User: The target is the 2Fe-2S ferredoxin-type domain of XylA, the xylene/toluene monooxygenase electron transfer component from Pseudomonas putida.

Target: PESTVSVRGQGFQFKVPRGQTILESALHQGIAFPHDCKVGSCGTCKYKLISGRVNELTSSAMGLSGDLYQSGYRLGCQCIPKEDLEIELDTVL

Starting antibody Fv, numbered sequentially along each chain: VH: QITLKESGPTLVKPTQTLTLTCTFSGFSLSTGPSEVSWIRQPPGKALEWLASIDWVDKKRYNPSLKSRLTVTKDTSKNQVVLTMTNMDPVDTATYYCARLFTPSDVYWGQGTLVTVSS VL: DIQMTQSPSSLSTSVGDRVTITCRASQDVDNDLAWYQQKPGKAPKLLIYDATRLQSGVASRFSGSGSGTDFTFTISSLQPEDVATYFCQQSDKGLQTFGQGTKLEIK

The predicted pose of the binder on its target:
């Protein structure tokens, strides 16, 4: 089953099919989710996880400082939702 | 590093309410994504998940026990508290608190045996 | 509720033998399955996460396979220190269920 990703403060949400990353699914649906490298090294797909659970493809994000990671930031290209999520983005979608 | 420890009574009488405290260190349940779970294991039997509480105060309960369980947190003390009402001898078990948030990042307390008998 | 059916419930075999334990989920749990080892009086120790990934510091003789509903845990060559009870655990959607365990002994 798919998960719903809700973007805090934007009234916007989208579905992520099982097994897809947040970024992959957004791009397949034509959603202008911030990105550059798509492989976790640049940090451009950064979002803040407000609630819900994700599976991370790597145990540490190459494009995030430890402080950002500990405060809840994750990379959309490295996260597969495991339930409905609420996230925060700097970019309006 | 990350540690968790269970505390509370080791013997309760039937019908009494059990209150257990999980005191943890090495992470926060207020600032970054995390979750603490309560799991029990009757002697010689399977583990049974009871409840969890996460950093945004979202609470989950085992549906078969939900009416008897309450989980809360005190983030200033790094504590999670489990309350279980109407205890019965079948509730005799070792009770664990654990940080079971992401698949590879798991930590268990040592467990505390709670015996329910007259 | 998702139920986990684990088999066998006990197994007695020889040092050096290959051990296979299975878990079946009553519903599709994707790859949200872990395998734990538990020795008497101790908390469970994680061996395998995400169905197939070996935890850091765990011996390579342990492995897992499967996805969806059918999962297999393997010890390629049983060692004396592997005497323990083994459990699967699913955590799909944040609700957790454990298999009833397999007690592994050496003949």

Model: The structures and binding effects here are model predictions, so experiments might show something different.

User: Would heavy-chain Phe101 to Leu with light-chain Ser91 to Glu be a step backward?

Model: No, a predicted step forward, and both enter the baseline. Leu101 keeps the backbone hydrogen bond to target Arg53. Ser91 has no stable contact, whereas Glu91 forms a salt bridge with that arginine. Light-chain Asn31 loses its bond to target Lys82. The new charge pair plausibly helps, but this step cannot separate the substitutions.

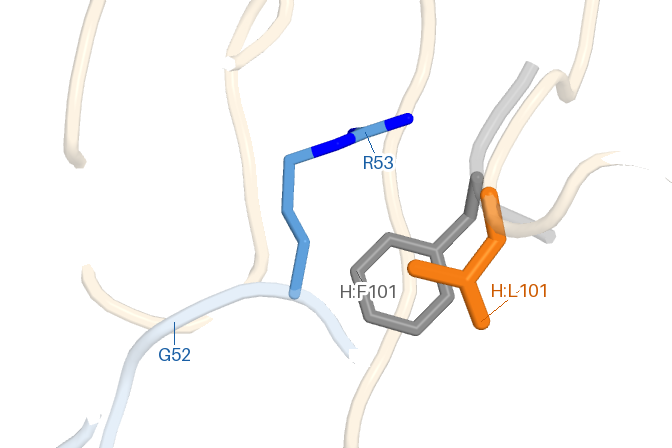
Heavy-chain Phe101 to Leu near target Gly52 and Arg53, with the old side chain gray, the new one orange and target residues blue. In every panel, a dashed line is a polar contact in that particular model; only those that persist from model to model count as bonds in the text.

User: Is heavy-chain Leu100 to Arg an upgrade?

Model: No, a large predicted downgrade, so Leu100 stays. Its backbone bonds to target Arg53, while the arginine variant cannot be placed reliably, leaving no contacts to interpret.

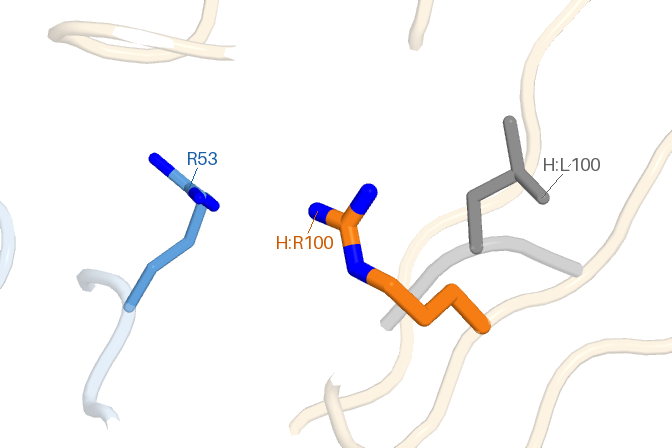
Heavy-chain Leu100 to Arg near target Arg53, with the old binder overlaid on the new pose.

User: Heavy-chain Leu101 to Glu: good idea or bad idea for binding?

Model: Bad idea; predicted binding drops, and Leu101 remains. Glutamate keeps the backbone bond to target Arg53 and adds packing there. However, heavy-chain Leu100 loses its own bond to that arginine, and light-chain Asp28 loses its salt bridge to target Arg18, which may outweigh the gain.

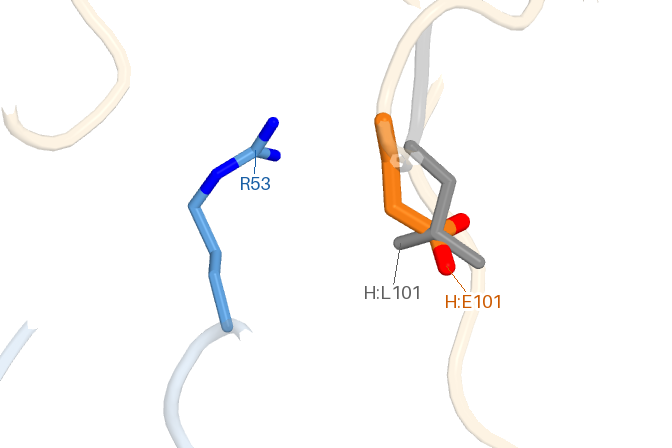
Heavy-chain Leu101 to Glu beside target Arg53.

User: With light-chain Lys93 to Arg, is binding tightened or loosened?

Model: Tightened, by the look of the prediction, and Arg93 joins the baseline. Lysine only grazes target Arg53, Lys82 and Glu83. Arginine rests against Glu83, whose acidic side chain may suit its broad, positive tip.

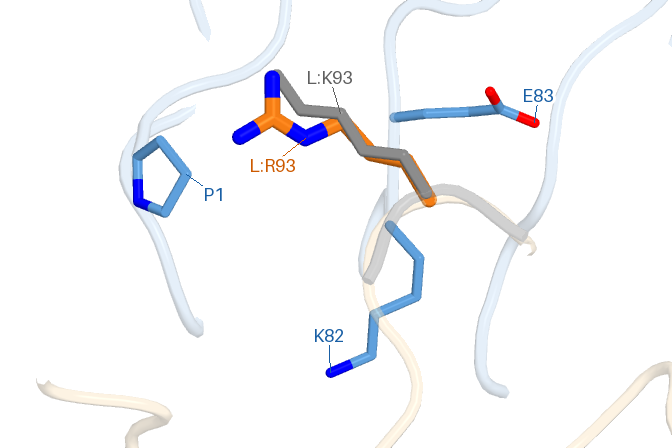
Light-chain Lys93 to Arg near target Pro1, Lys82 and Glu83.

User: On this baseline, would heavy-chain Leu100 to Arg make a stronger or weaker candidate?

Model: Much weaker, as modelled, so it is dropped. Leucine's backbone bond to target Arg53 gives way to packing that brings two positive charges together, probably at a cost. Heavy-chain Pro33 and Trp55 also lose contact with target Leu49.

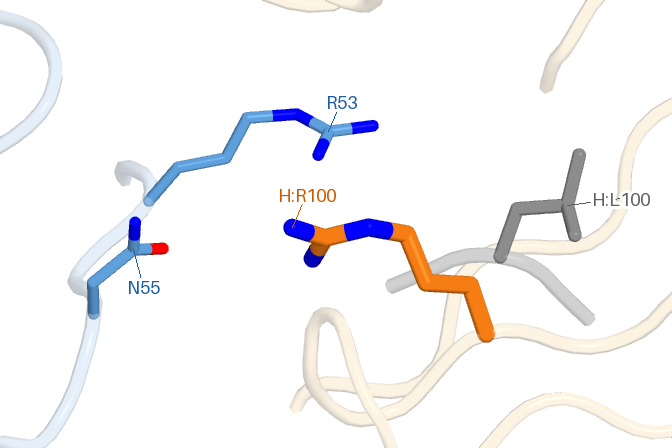
Heavy-chain Leu100 to Arg near target Arg53 and Asn55, with the old binder overlaid on the new pose.

User: Would light-chain Gln96 to Asp be a step backward?

Model: Yes, predicted binding worsens, and Gln96 stays. Glutamine brushes target Arg53, but the shorter aspartate finds no lasting partner despite its complementary charge. Light-chain Asp30 also loses its salt bridge to target Arg18.

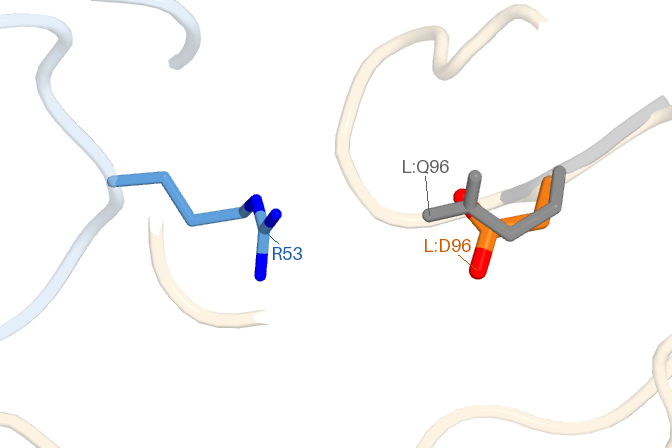
Light-chain Gln96 to Asp near target Arg53.

User: Is heavy-chain Pro103 to Asn, with light-chain Leu33 to Val, Glu91 to Ser and Asp92 to Tyr, an upgrade?

Model: No, more of a predicted sidegrade, and the baseline stands. Position 103 trades packing against target Asn55 for a hydrogen bond to target Glu56. Position 91 swaps its salt bridge to target Arg53 for a backbone bond, Tyr92 newly skims that arginine, and position 33 stays out of contact. Gains and losses may cancel.

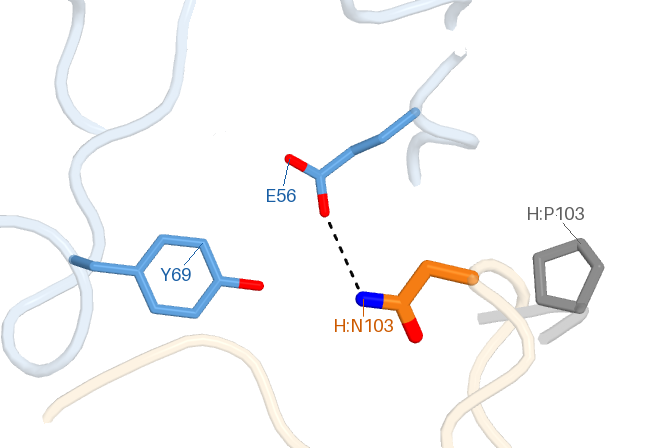
Heavy-chain Pro103 to Asn near target Glu56 and Tyr69, with the old binder overlaid on the new pose.

User: Heavy-chain Thr102 to Ser: good idea or bad idea?

Model: Neither, really. Predicted binding holds steady, and Thr102 stays. Both residues only graze target Val54, with serine also brushing target Arg53, so threonine's methyl group seems unimportant in this pose.

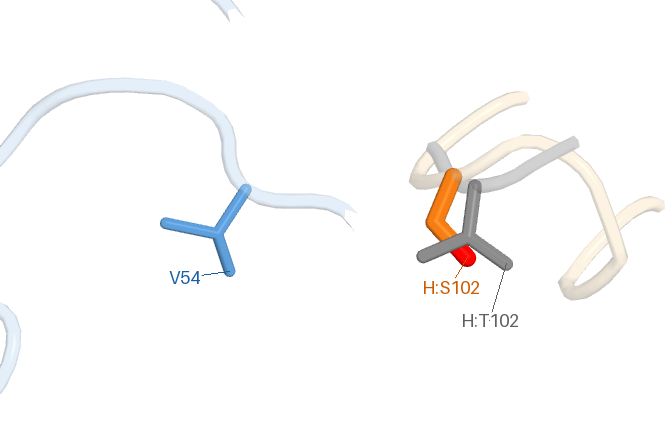
Heavy-chain Thr102 to Ser beside target Val54.

User: With heavy-chain Leu101 to Asp, is binding tightened or loosened?

Model: Greatly loosened, by the prediction, so Leu101 is retained. The backbone bond to target Arg53 fades to a glancing contact, and heavy-chain Pro33 comes away from target Leu49 and Arg74. Together with the glutamate result, this suggests that acids suit position 101 poorly.

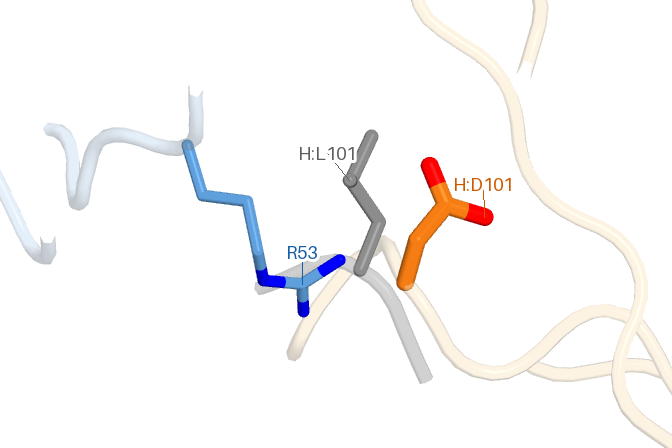
Heavy-chain Leu101 to Asp beside target Arg53.

User: Would heavy-chain Asp54 to Asn, Leu100 to Arg, Thr102 to Ser and Pro103 to Asn together make a stronger or weaker candidate?

Model: Slightly stronger, the prediction suggests, and all four enter the baseline. The pose shifts. Position 54, previously out of contact, brushes target Ser51. Position 102 goes from grazing target Val54 to hydrogen bonding with target Tyr69, and Asn103 replaces proline's packing with bonds to target Arg53 and Asn55. Arg100 again gives up leucine's backbone bond and lies against the like-charged target Arg53. The new pose, which also brings heavy-chain Leu101 onto target Tyr69, may compensate, but no single substitution can take the credit.

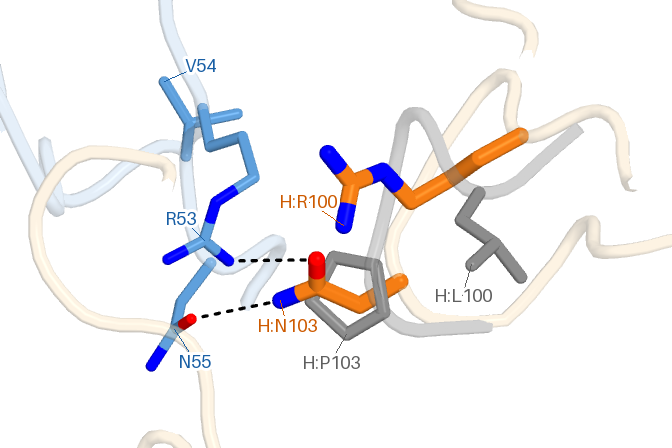
Heavy-chain Pro103 to Asn and Leu100 to Arg near target Arg53, Val54 and Asn55, with the old binder overlaid on the new pose.

User: Would heavy-chain Val36 to Ile be a step backward?

Model: No, a predicted step forward, and Ile36 is carried on. Neither residue has a stable target contact, so the contacts do not explain the gain.

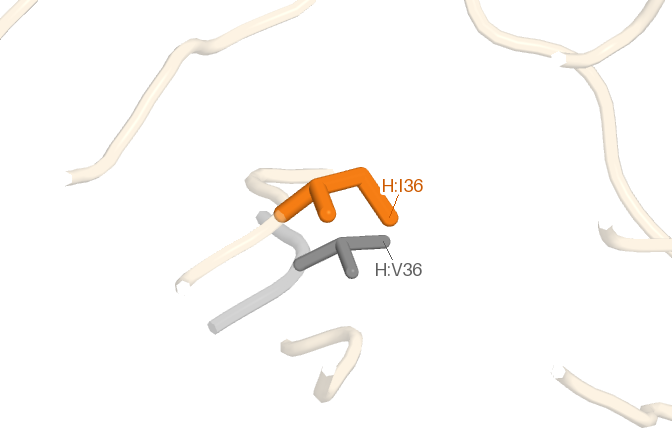
Heavy-chain Val36 to Ile, with no target residue close enough to show.

User: Is heavy-chain Asn103 to Pro with light-chain Glu91 to Ser an upgrade?

Model: No, a large predicted downgrade, and neither is kept. Proline lacks asparagine's amide, loses the hydrogen bond to target Arg53 and merely skims target Val54. Ser91 hydrogen bonds to that arginine but gives up glutamate's salt bridge and packing. Weakening two holds on one residue probably explains the drop.

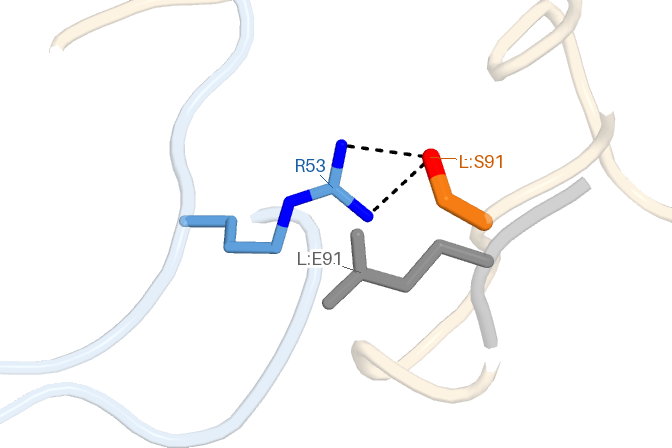
Light-chain Glu91 to Ser beside target Arg53.

User: Heavy-chain Ser102 to Thr: good idea or bad idea?

Model: Bad idea; computed affinity falls, so Ser102 stays. Its hydrogen bond to target Tyr69 becomes a packing contact, and heavy-chain Leu101 loses its hold on target Tyr69 and Arg74. The methyl group that made little difference earlier may crowd the shifted pose.

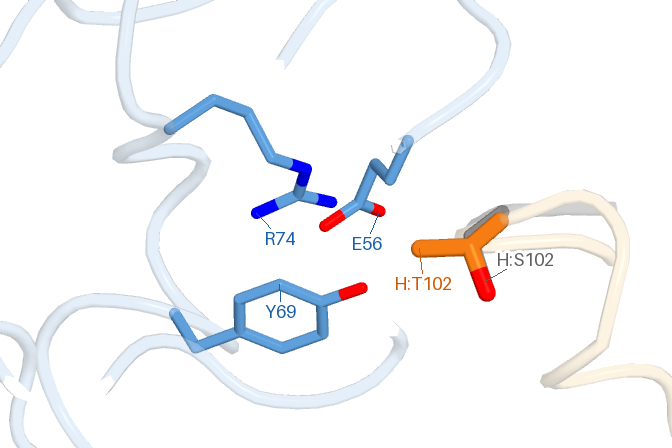
Heavy-chain Ser102 to Thr near target Glu56, Tyr69 and Arg74.

User: With heavy-chain Arg100 to His and light-chain Leu95 to Ile, is binding tightened or loosened?

Model: Loosened, as modelled, and the baseline stands. Histidine keeps the packing against target Arg53 and replaces the like-charge pairing with a hydrogen bond, while position 95 stays out of contact. That looks favorable, so the cost may lie elsewhere: heavy-chain Asn103 releases target Arg53, and light-chain Asp30 loses its salt bridge to target Lys82.

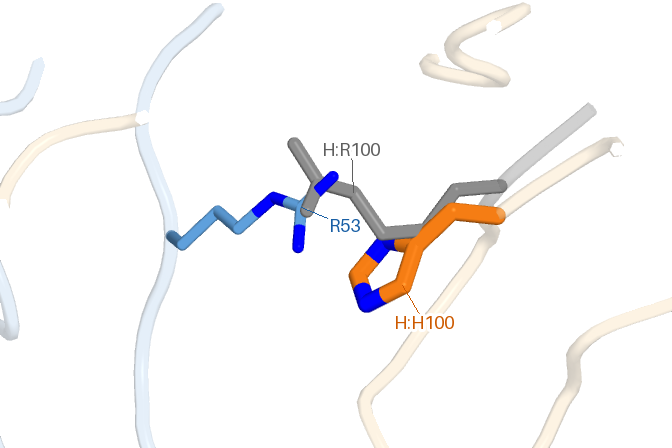
Heavy-chain Arg100 to His beside target Arg53.

User: Would heavy-chain Gly32 to Gln and Asn103 to Asp make a stronger or weaker candidate?

Model: Neither; it is predicted to be equivalent and is not adopted. Position 32 grazes target Gln70 either way. Asp103 replaces a hydrogen bond to target Arg53 with salt bridges to it and target Lys82. Losses elsewhere, including heavy-chain Leu101's backbone bond to target Arg74, may offset them.

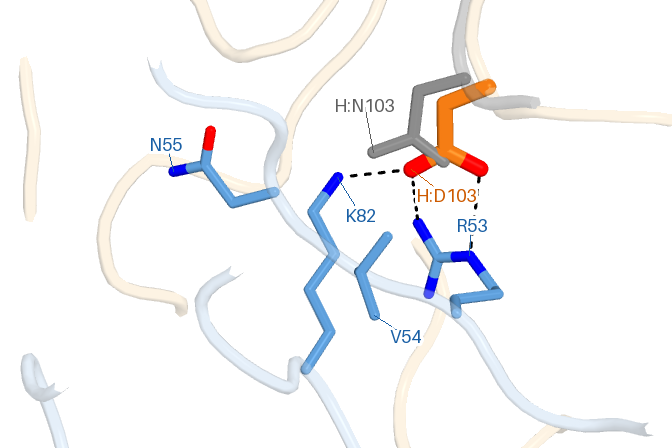
Heavy-chain Asn103 to Asp near target Arg53, Val54, Asn55 and Lys82.

User: Would heavy-chain Thr31 to Leu, with light-chain Asn31 to Tyr, Asp50 to Gln and Gly94 to Asn, be a step backward?

Model: Yes, predicted binding worsens sharply, and none is kept. Light-chain Asn31 bonds to target Asn55 and Lys82; tyrosine keeps only the Asn55 bond and packs there. Gln50 also presses on that asparagine, which Asp50 only brushes. The other two positions remain marginal contacts. Heavy-chain Asn103 loses its bond to target Arg53, and the lost bonds may matter, though the blame cannot be divided.

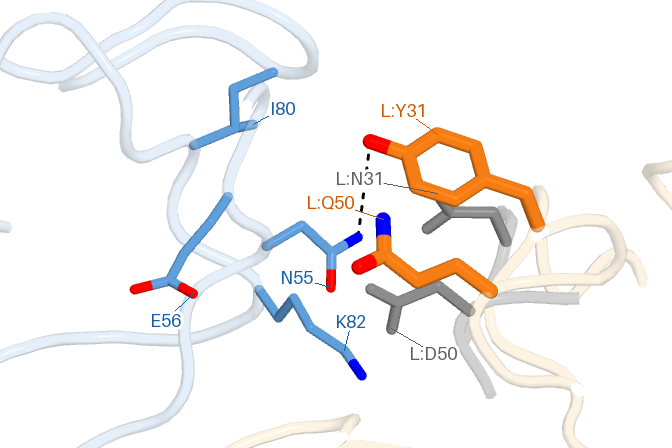
Light-chain Asn31 to Tyr and Asp50 to Gln near target Asn55, Glu56, Ile80 and Lys82.

User: Is light-chain Asp32 to Gln an upgrade?

Model: No, a predicted downgrade, so Asp32 remains. Neutral glutamine bonds to target Asn55 and leans on target Lys82, apparently too little to replace aspartate's salt bridge with target Arg53.

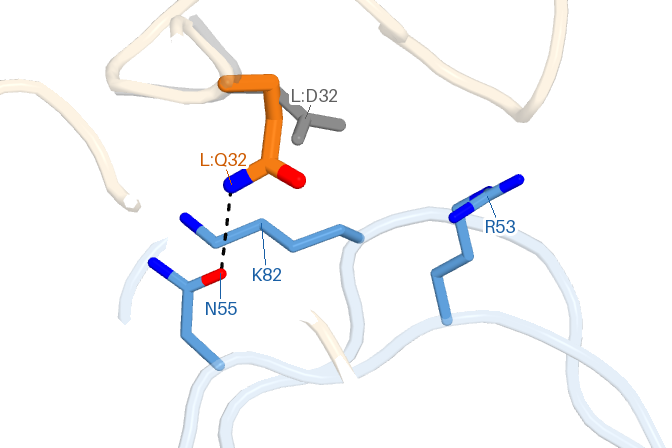
Light-chain Asp32 to Gln near target Arg53, Asn55 and Lys82.

User: Light-chain Glu91 to Ser alone: good idea or bad idea?

Model: Bad idea; expected binding drops, and Glu91 stays. Serine retains the backbone bond to target Arg53 but loses the salt bridge and packing, while heavy-chain Ser102 releases target Tyr69. This isolates position 91 and suggests that glutamate's charge and reach matter.

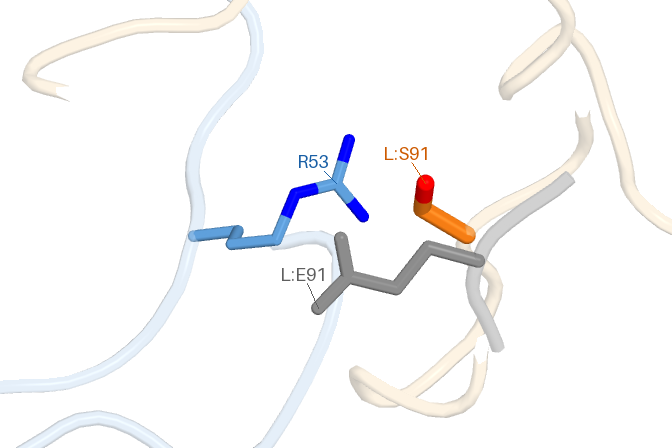
Light-chain Glu91 to Ser next to target Arg53.

User: With light-chain Arg93 to Lys, is binding tightened or loosened?

Model: Seemingly neither, by the prediction, and the baseline keeps Arg93. Arginine now only skims the target's N-terminus and Lys82 through Asp84, and lysine just brushes target Glu83. Arginine's earlier advantage may depend on the earlier pose.

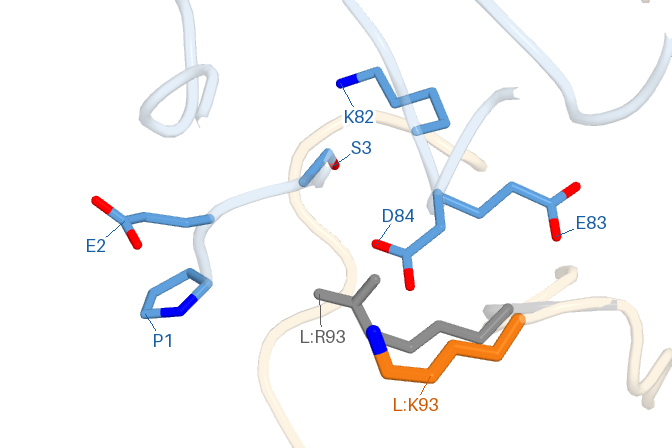
Light-chain Arg93 to Lys near target Pro1 through Ser3 and Lys82 through Asp84.

User: Which design is best overall, and what does this target want from a binder?

Model: The best is the current baseline: VH: QITLKESGPTLVKPTQTLTLTCTFSGFSLSTGPSEISWIRQPPGKALEWLASINWVDKKRYNPSLKSRLTVTKDTSKNQVVLTMTNMDPVDTATYYCARRLSNSDVYWGQGTLVTVSS VL: DIQMTQSPSSLSTSVGDRVTITCRASQDVDNDLAWYQQKPGKAPKLLIYDATRLQSGVASRFSGSGSGTDFTFTISSLQPEDVATYFCQQEDRGLQTFGQGTKLEIK

It carries heavy-chain Ile36, Asn54, Arg100, Leu101, Ser102 and Asn103, plus light-chain Glu91 and Arg93. It is predicted to bind far better than the start, with a confidently modelled interface.

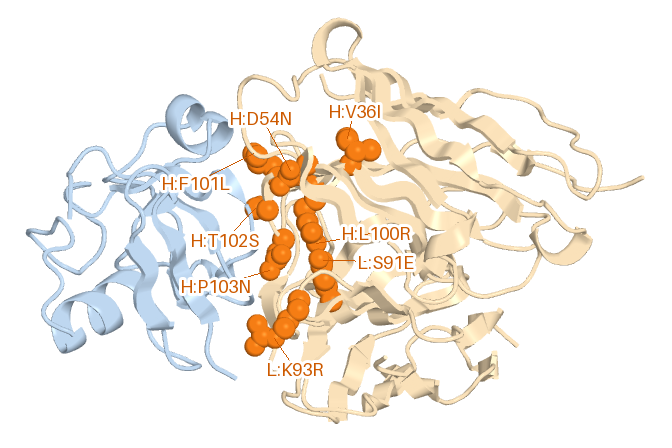
The final complex, with the target pale blue, the binder pale orange and side chains that differ from the start as orange spheres.

The predictions favor surrounding target Arg53 with acids at light-chain 32 and 91 and a polar partner, Asn or Asp, at heavy-chain 103. Around that center, light-chain Asp28 and Asp30 pair with target Arg18, Asp30 also pairs with target Lys82, and light-chain Asn31 bonds to target Asn55 and Lys82.

On the heavy chain, they favor hydrophobic Leu101 and small, hydrogen-bonding Ser102 against target Tyr69, plus Ile36 outside the contact surface. Heavy-chain Trp55 and Val56 supply packing against target Ile50.

They disfavor acids at heavy-chain 101, aspartate at light-chain 96, and removing the charges at light-chain 32 or 91. Heavy-chain Arg100 is best avoided as a lone substitution, since it is tolerated only alongside the other changes that come with the shifted pose.